# Fitting a minibinder to a Bartonella DUF3885 protein

A phenylalanine sits in a loop of the target, close in sequence to a run of asparagines and aspartates, so that an aromatic ring and a strongly polar patch share one edge of the binding site. The target is a DUF3885 domain-containing protein from an unclassified Bartonella, and the sequence may cover just one domain. The binder is a 94-residue minibinder.

Target sequence: MKEKFQDFIAPLGVKNIPFGAFYNFPHALRFELGIGENRIKRMVSAFDRARAICNHILEMQIDEIYAVFRIIDEKRRSFNKQRFFETMLDYLNIKADDFINLGIVEMPDGFNNDDDSLCCYWYAVKLKSLEDIDGFLWFPVSAEMGFKPILLADLYIYDRKNAILIHPYDDRGMDVIAAQKQSLVRLYQDFNGWLLDYNRTKMDENFASFSD

Starting binder: MSRKKRFILVSNSGDRFTFRKRDRFLVVRLNEDDVEFYLSKDGSVADSDPEKSVSREEFDRFLKENGVGDAEYISRLIDYYLALKIFIEVLEDD

The predicted pose of the binder on its target:
């Protein structure tokens, strides 16, 4: 089970996906999504920005692009997993059998309980078109804006062929990481105004002097 | 021997940790000036006041008093998770 997940993410150069993607990969960008305090306007701006970034960095040709989900629960429990699949069926009409089961993986180092009671259940679904991303993006960007449903999972958009991992974590922001710095240069340049200010200095040090 | 129910981590999105106990959720937000704790029935914190809010200074002092150090960012995120786990256990003693 663990080998399947590790083979799946091997292009990223890691054996597990850590929390805090921006801080745990050498080549990463962090974008500000939501603008303003009005919930509806903020949700729309967060969704629009997340969608624009995804469309820009992902190739028009859908080949090995996945929505990838981490579901954390206690070992031998299925509550969060059951809730996840109910949400996918009810809101996106995706059946549990349509998901690729990537297996059960240990928690990232330092994030388990003292008795090792937690594990990660990993699932993926292959995207048929870039428009499929829209349904998945709803969950993280709407969660704190008062819109339902709430997804009990971490969502990633993963381009396995080009080794690009996207983490739209909520209405505040989104991480984009890549195994190769070159993959992020154009995104850095074209979406510079959306880079999160708190992290701008680090990103500028990595990307600002890059020449085409 | 029966095992106590406790809050377990169910998601992390950088500055936000979501924990679950049975059908209840504890959402923790690490803001620039404070750390906010929300009790939630569905994981949403919209239209909610935090159940508890602690200044970053107080939270950092709590980390230090409980032997949770500050290091590289990777170590710091782990330190925050460990501190939140301890802090949540203290809240449950109420």
């Amino acid at each position: 089970m663990k080998e399947k997940f590790q083979d799946f993410i091997a292009p990223l150069g890691v054996k597990n996906i850590p929390f805090g993607a921006f801080y745990n990969f050498p080549h990463a960008l962090r974008f500000e999504l939501g603008i303003g305090e009005n919930r509806i306007k903020r949700m729309v701006s967060a969704f629009d920005r997340a969608r624009a970034i995804c469309n820009h960095i992902l190739e028009m040709q859908i080949d090995e692009i996945y929505a990838v989900f981490r579901i954390i629960d206690e070992k031998r429990r299925s509550f969060n997993k059951q809730r996840f699949f109910e949400t996918m069926l009810d809101y996106l009409n995706i059946k549990a059998d349509d998901f690729i089961n990537l297996g059960i993986v240990e928690m990232p180092d330092g994030f388990n309980n003292d008795d090792d009671s937690l594990c990660c259940y990993w699932y993926a679904v292959k995207l048929k078109s870039l428009e499929d991303i829209d349904g998945f993006l709803w969950f993280p960007v709407s969660a704190e804006m008062g819109f339902k449903p709430i997804l009990l999972a971490d969502l990633y958009i993963y381009d396995r062929k080009n080794a690009i991992l996207i983490h739209p974590y909520d209405d505040r922001g989104m991480d984009v990481i890549a195994a190769q710095k070159q993959s992020l240069v154009r995104l850095y340049q074209d979406f510079n105004g959306w880079l999160l200010d708190y992290n701008r200095t680090k990103m500028d040090e990595n990307f600002a002097s890059f020449s085409d | 021997m029966s095992r106590k129910k406790r809050f377990i981590l169910v998601s992390n999105s950088g500055d936000r940790f979501t924990f679950r106990k049975r059908d209840r959720f504890l959402v923790v937000r690490l803001n620039e000036d404070d750390v906010e704790f929300y009790l939630s029935k569905d994981g949403s914190v919209a239209d909610s006041d935090p159940e508890k809010s602690v200044s970053r200074e107080e939270f950092d002092r709590f980390l230090k008093e409980n032997g949770v150090g500050d290091a590289e960012y990777i170590s710091r995120l782990i330190d925050y998770y460990l501190a939140l786990k301890i802090f949540i256990e203290v809240l449950e003693d109420d």

That phenylalanine is the target's Phe111, which meets the binder's second helix. Each step below changes the best binder so far, called the parent, and compares the result with it. All structures and outcomes are model predictions, and none has been tested experimentally.

## Step 1: Ile8Thr/Asn31Gln/Ile74Val

The mutant Ile8Thr/Asn31Gln/Ile74Val is classed as affinity-reducing in the prediction. In the parent, Ile8 on the first strand rests against the target's Asp73, Glu74 and Leu118. Among the binder's loop residues, Asn31 grazes the target's Arg172 and Ile74 lies against its Asn24.

The variant cannot be placed reliably on the target, so its contacts are unknown. Threonine and valine both offer less nonpolar surface than isoleucine, which may matter, but no single change can be blamed. The parent is kept.

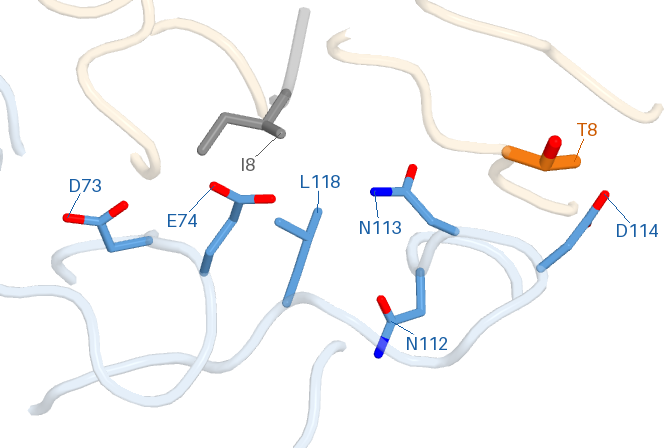
Ile8Thr, laid onto the parent's pose, near the target's Asp73, Glu74 and Leu118, with the old side chain gray, the new one orange and target residues blue. These views use one predicted model apiece and draw its polar contacts as dashes; the description keeps to bonds found in a majority of the models.

## Step 2: Leu9Ile

Against the parent, Leu9Ile is predicted to leave binding about unchanged. Leu9, on the first strand, contacts the target's Phe19, whereas isoleucine only brushes Ile72, Met107, Phe111 and Leu118. Elsewhere, the binder's Asp15 gains a salt bridge to the target's Arg30, and its Ala46 meets the target's Met145. These gains may offset the looser fit, or this greasy patch may accept either isomer. Leu9 stays.

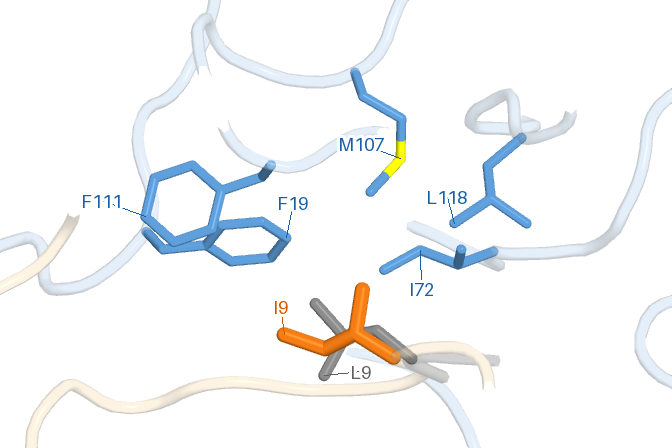
Leu9Ile among the target's Phe19, Ile72, Met107, Phe111 and Leu118.

## Step 3: Ser11Gln/Asn12Gln

As far as binding the target goes, Ser11Gln/Asn12Gln is predicted to be highly beneficial. Ser11, on the first strand, hardly reaches the target's Ile72 and Asp154. The longer glutamine lies against the target's Leu152 and hydrogen-bonds to the backbone of Ala153, while position 12 keeps its contact with the target's Phe19. The binder's Asp42 also gains a backbone hydrogen bond to the target's Arg83, although Ile8 loses touch with the target's Asp73.

Gln11 offers a plausible explanation, since its methylenes can cover a leucine while its amide satisfies a backbone group. Neither change is tested alone, however. Both are carried forward.

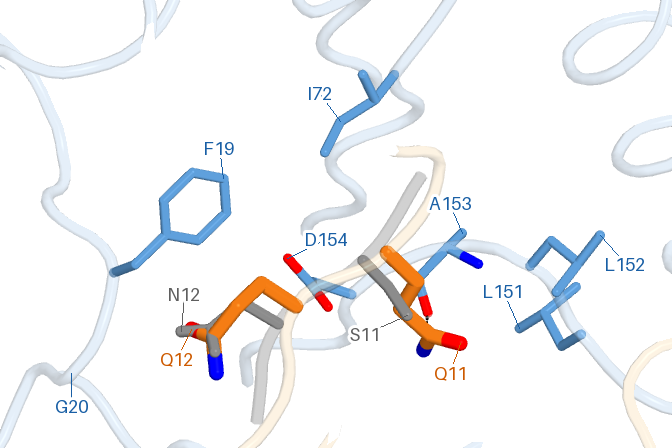
Ser11Gln/Asn12Gln beside the target's Phe19, Leu152 and Ala153.

## Step 4: Tyr73Gly

Computed against the parent, Tyr73Gly comes out positive for binding. By now this binder loop position makes only glancing contact with the target's Tyr23, and the same holds after the ring is removed. The contacts do not explain the gain, though glycine may let the loop adopt a less strained shape. Gly73 joins the parent.

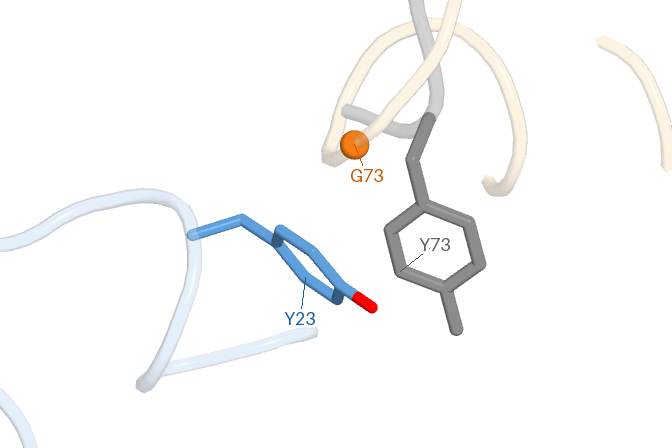
Tyr73Gly next to the target's Tyr23.

## Step 5: Ile8Leu/Phe25Tyr

Predicted binding with Ile8Leu/Phe25Tyr improves. Leu8 retains the contacts with the target's Glu74 and Leu118 but not the one with Asp116. On the binder's third strand, Tyr25 keeps the ring against the target's Leu152 and adds a hydrogen bond to Arg83. The binder's Arg20 loses its salt bridge to the target's Asp73.

Tyrosine suits a place where a nonpolar side chain neighbors a hydrogen-bond donor, but the leucine may contribute too. Both changes are kept.

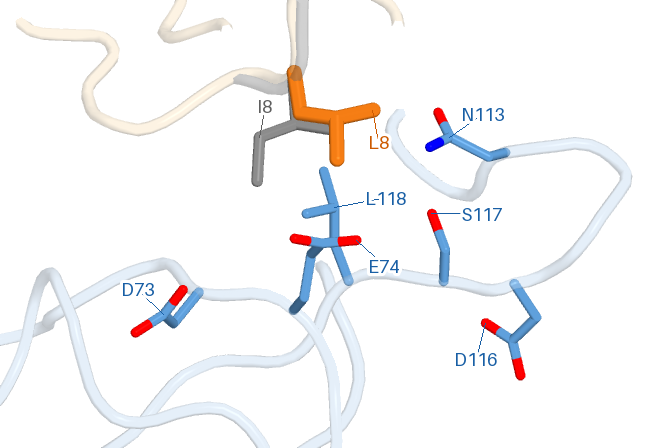
Ile8Leu near the target's Glu74, Asp116 and Leu118.

## Step 6: Arg16Lys/Ile74Phe

For this binder, Arg16Lys/Ile74Phe is predicted to be roughly binding-neutral. Arg16, on the second strand, lies along the target's Glu144 and forms salt bridges with both Glu144 and Asp170. Lysine, with its more compact charged group, keeps only the bridge to Glu144. Phe74 meets the target's Asn24 just as isoleucine does.

A few contacts elsewhere lapse, including a hydrogen bond from the binder's Tyr81 to the target's Asn113. Both positions seem tolerant, unless opposing effects cancel. The parent is unchanged.

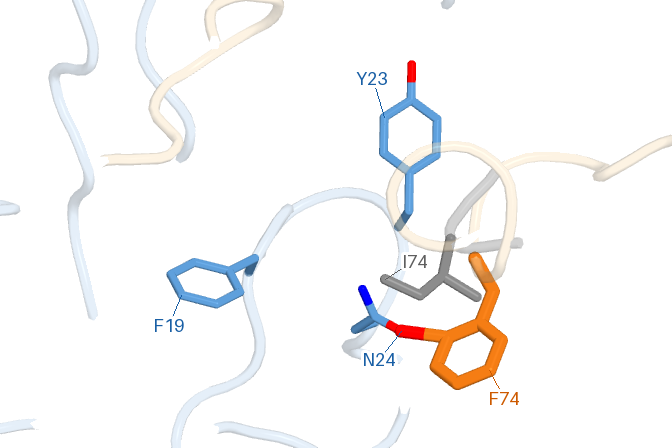
Ile74Phe near the target's Phe19, Tyr23 and Asn24.

## Step 7: Leu8Ile/Thr18Gln/Leu30Met

The mutant Leu8Ile/Thr18Gln/Leu30Met is predicted to be strongly affinity-reducing. The altered strand positions show little difference: residue 8 still meets the target's Glu74 and Leu118, residue 18 still skims Leu152, and residue 30 gives up only a faint contact with Arg172.

The binder's Arg20 regains its bridge to the target's Asp73, but Gln11, Asp42 and Ala46 lose contacts with the target's Leu152, Arg83 and Gly146, respectively. This suggests a shift in how the binder sits, with no one change identifiable as the cause. The variant is dropped.

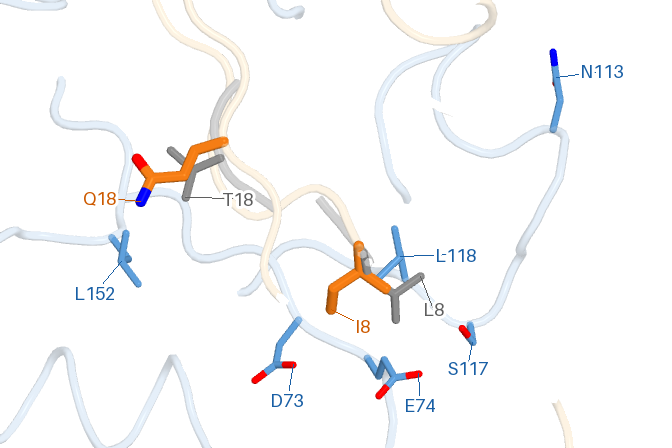
Leu8Ile/Thr18Gln with the target's Glu74, Leu118 and Leu152.

## Step 8: Gln12Phe

Relative to the parent, Gln12Phe is predicted to give a poorer binder. The new ring keeps the contact with the target's Phe19 and also reaches Phe111, while the binder's Gln11 gains a hydrogen bond to the backbone of the target's Leu151. These added contacts do not account for the decline. A rigid, bulky ring may fit here less comfortably than a flexible amide, even between aromatic neighbors. Gln12 remains.

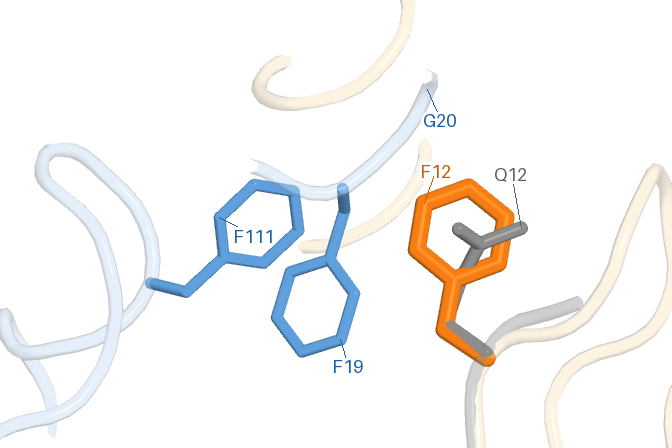
Gln12Phe with the target's Phe19, Gly20 and Phe111.

## Step 9: Arg29Tyr

For binding to the target, Arg29Tyr is predicted to be essentially neutral. Arg29, on the third strand, contacts and ion-pairs with the target's Glu144 but also lies near its positively charged Arg172. Tyrosine keeps the contact, replaces the salt bridge with a hydrogen bond and removes the like-charge pairing. Lost attraction and relieved repulsion may roughly balance. The binder's Ala46 and Tyr81 also lose contacts, and Arg29 is retained.

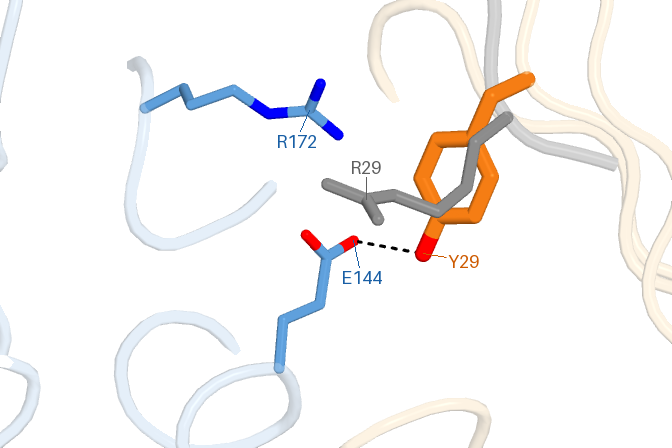
Arg29Tyr beside the target's Glu144 and Arg172.

## Step 10: Val10Leu/Arg20Val/Leu30Val

When Val10Leu/Arg20Val/Leu30Val is computed against the parent, the outcome is strongly negative for binding. Position 10, on the first strand, moves from the target's Asn80 to Phe79. Val20, on the second strand, still touches the target's Phe79 but cannot make arginine's hydrogen bond to Asn80. Val30 has no lasting target contact.

Both of these links to Asn80 thus disappear, as does the contact between the binder's Leu9 and the target's Ile72. Loosening at this target helix may explain the result, though the changes are not separated. None is kept.

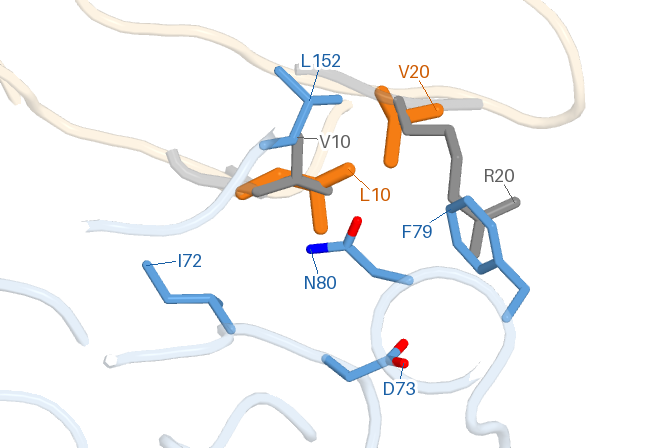
Val10Leu/Arg20Val near the target's Phe79 and Asn80.

## Step 11: Arg6Ser/Asn31Pro/Ile74Val

Modelled binding with Arg6Ser/Asn31Pro/Ile74Val worsens sharply. All three are binder loop positions. In the parent, Arg6 forms a salt bridge with the target's Asp115, Asn31 grazes Arg172, and Ile74 meets Asn24. No dependable arrangement of the complex emerges for the variant.

Serine cannot replace the positive charge, and proline restricts the backbone. Step 1 also combines Ile74Val with a change at position 31 and is equally hard to place, so both positions are suspect without either being isolated. The parent stands.

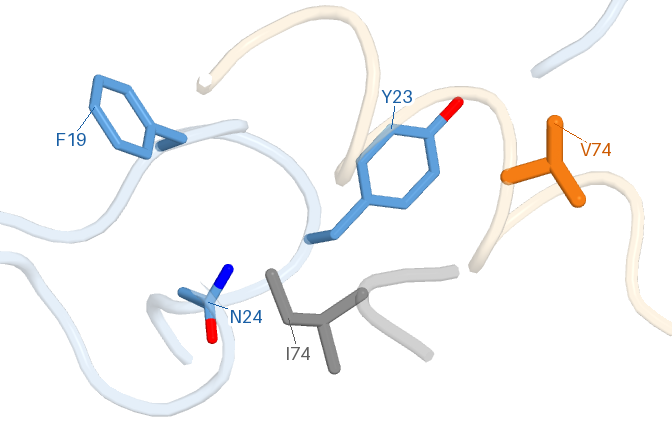
Ile74Val, laid onto the parent's pose, near the target's Phe19, Tyr23 and Asn24.

## Step 12: Gln12Asn/Arg29Glu/Asp42Asn

In this binder, Gln12Asn/Arg29Glu/Asp42Asn is predicted to hinder binding greatly. Asn12 still contacts the target's Phe19. Glu29, however, puts a negative charge beside the target's Glu144, where there was a salt bridge. In a binder loop, Asn42 loses aspartate's bridge to the target's Lys148 and the backbone hydrogen bond to Arg83, and only brushes Ile150 and Leu152.

Electrostatics is a likely cause. Together with step 9, this suggests that position 29 tolerates a neutral hydrogen-bond donor more readily than an acid, although the other changes cloud the comparison. The variant is set aside.

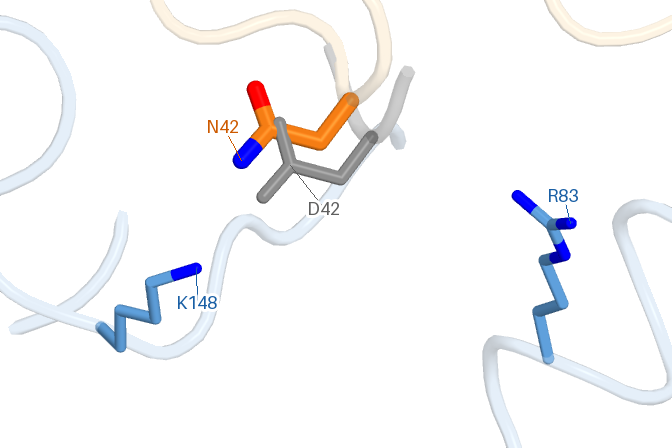
Asp42Asn near the target's Arg83 and Lys148.

## Step 13: Leu9Tyr/Gly14Ala

The prediction classes Leu9Tyr/Gly14Ala as strongly affinity-reducing. Where Leu9 contacts the target's Ile72, tyrosine also reaches Phe19 and Met107. Ala14, in a binder loop, presses on the target's Tyr169, which glycine scarcely meets.

The binder's Ser13 and Asp15 gain polar links to the target's Asp170 and Arg172. However, Ser13 loses its hydrogen bond to the backbone of the target's Tyr169, and Gln11 leaves the target's Leu152. Extra bulk at either changed position may displace the first strand. Neither change is kept.

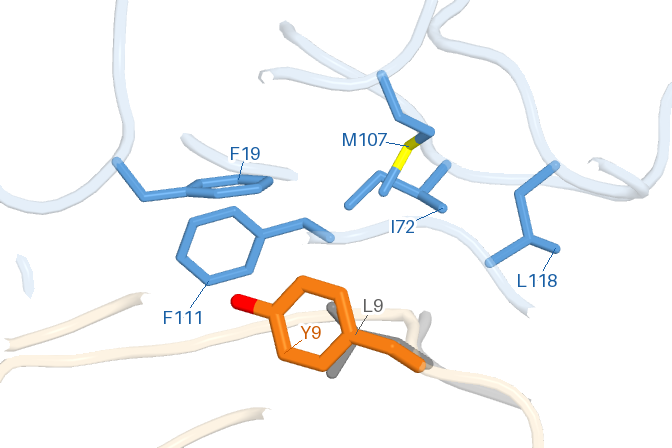
Leu9Tyr among the target's Phe19, Ile72, Met107, Phe111 and Leu118.

## Step 14: Val68Leu/Ile78Ser/Leu82Lys

Against the parent, Val68Leu/Ile78Ser/Leu82Lys is predicted to make a better binder. Loop position 68 has no persistent target contact with either residue. On the second helix, Ser78 keeps isoleucine's contact with the target's Phe111 and adds Gly110, and Lys82 reaches Gly110 where leucine had no stable partner. The binder's Leu9 now meets Phe111 too, while Arg29 and Ala46 lose some packing.

A small residue at 78 and a long, flexible one at 82 may let the helix settle against this target loop. The credit belongs to the set, and all three changes are carried forward.

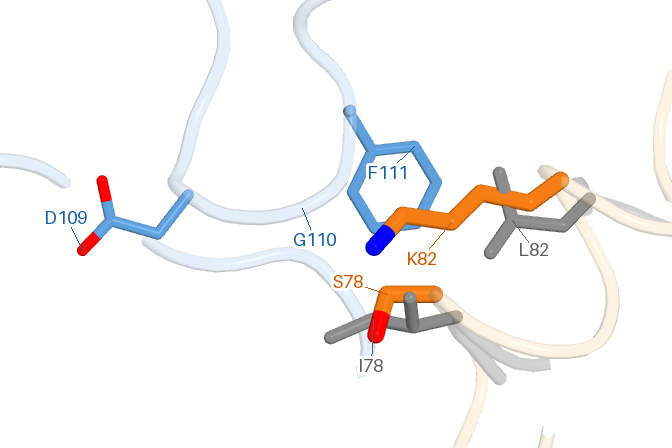
Ile78Ser/Leu82Lys beside the target's Asp109, Gly110 and Phe111.

## Step 15: Leu9Val/Lys82His/Glu89His

Where binding is concerned, Leu9Val/Lys82His/Glu89His is predicted to be detrimental. Leu9 contacts the target's Ile72 and Phe111, but the shorter valine only skims Ile72, Met107 and Leu118. His82 trades packing against the target's Gly110 for a hydrogen bond to its backbone. His89, on the same helix, removes a like-charge pairing with the target's Asp115 without finding a partner. The binder's Ala46 loses its backbone hydrogen bond to the target's Arg39.

Underfilling the nonpolar patch may contribute, although isoleucine's similarly light contacts are tolerated in step 2. The parent is retained.

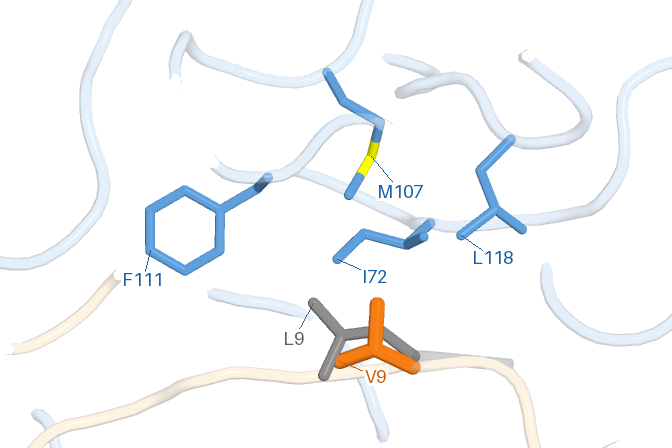
Leu9Val with the target's Ile72, Met107, Phe111 and Leu118.

## Step 16: Arg6His/Tyr25Lys/Lys85Trp

Computed against the parent, Arg6His/Tyr25Lys/Lys85Trp is strongly negative for binding. His6 loses arginine's packing, salt bridge and backbone hydrogen bond with the target's Asp115. Trp85, on the second helix, still meets the target's Asn113 but cannot replace lysine's bridges to Asp115 and Asp116. Lys25 gives up the hydrogen bond to the target's Arg83 and hardly reaches Leu152. The binder's Arg20 also leaves the target's Phe79 and Asn80 for Glu74.

Removing two positive charges from an acidic loop is probably costly, but so may be the loss of the tyrosine. The variant is discarded.

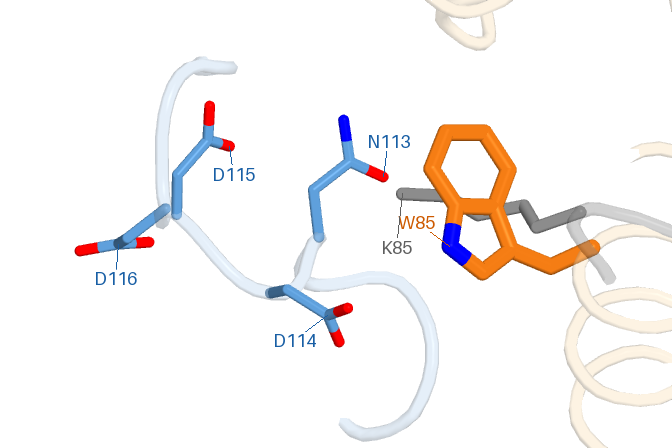
Lys85Trp beside the target's Asn113, Asp114, Asp115 and Asp116.

## The design and its target

The best design is the one from step 14, carrying Ile8Leu/Ser11Gln/Asn12Gln/Phe25Tyr/Val68Leu/Tyr73Gly/Ile78Ser/Leu82Lys. It is predicted to bind far better than the starting binder, and its interface is modelled with confidence.

Final binder: MSRKKRFLLVQQSGDRFTFRKRDRYLVVRLNEDDVEFYLSKDGSVADSDPEKSVSREEFDRFLKENGLGDAEGISRLSDYYKALKIFIEVLEDD

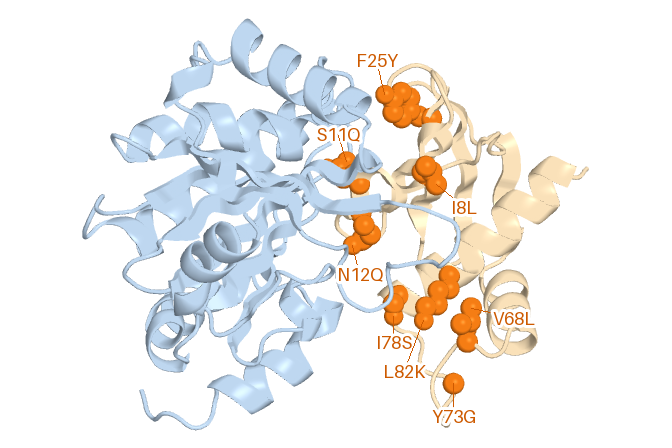
The whole final complex, with the target pale blue, the binder pale orange and side chains that differ from the start shown as orange spheres.

The predictions favor a first strand that mixes aliphatic and amide side chains: Leu8 against the target's Leu118, Leu9 against Ile72 and Phe111, Gln11 at Leu152 and the Ala153 backbone, and Gln12 beside Phe19. They also favor the binder's Tyr25 spanning the target's Leu152 and Arg83, a small, flexible Gly73, and Ser78 and Lys82 along the target's Gly110–Phe111 loop. Apart from those at 12 and 73, these preferences rest largely on combined changes.

Around this core, the favored designs keep complementary polar groups. The binder's Arg6 and Lys85 face the target's Asp115 and Asp116, Arg20 hydrogen-bonds to Asn80, and Asp42 and Asp47 pair with Lys148 and Arg39. The target's Glu144 appears to accept arginine or lysine at binder position 16, and arginine or tyrosine at 29.

The predictions disfavor phenylalanine at binder position 12 and, less certainly, added bulk at 9 and 14, valine at 9 or 74, changes at 30 or 31, an acid at 29, and loss of charge at 6, 42 or 85. On this surface they favor side chains of matching size and charge over those that simply touch more of the target.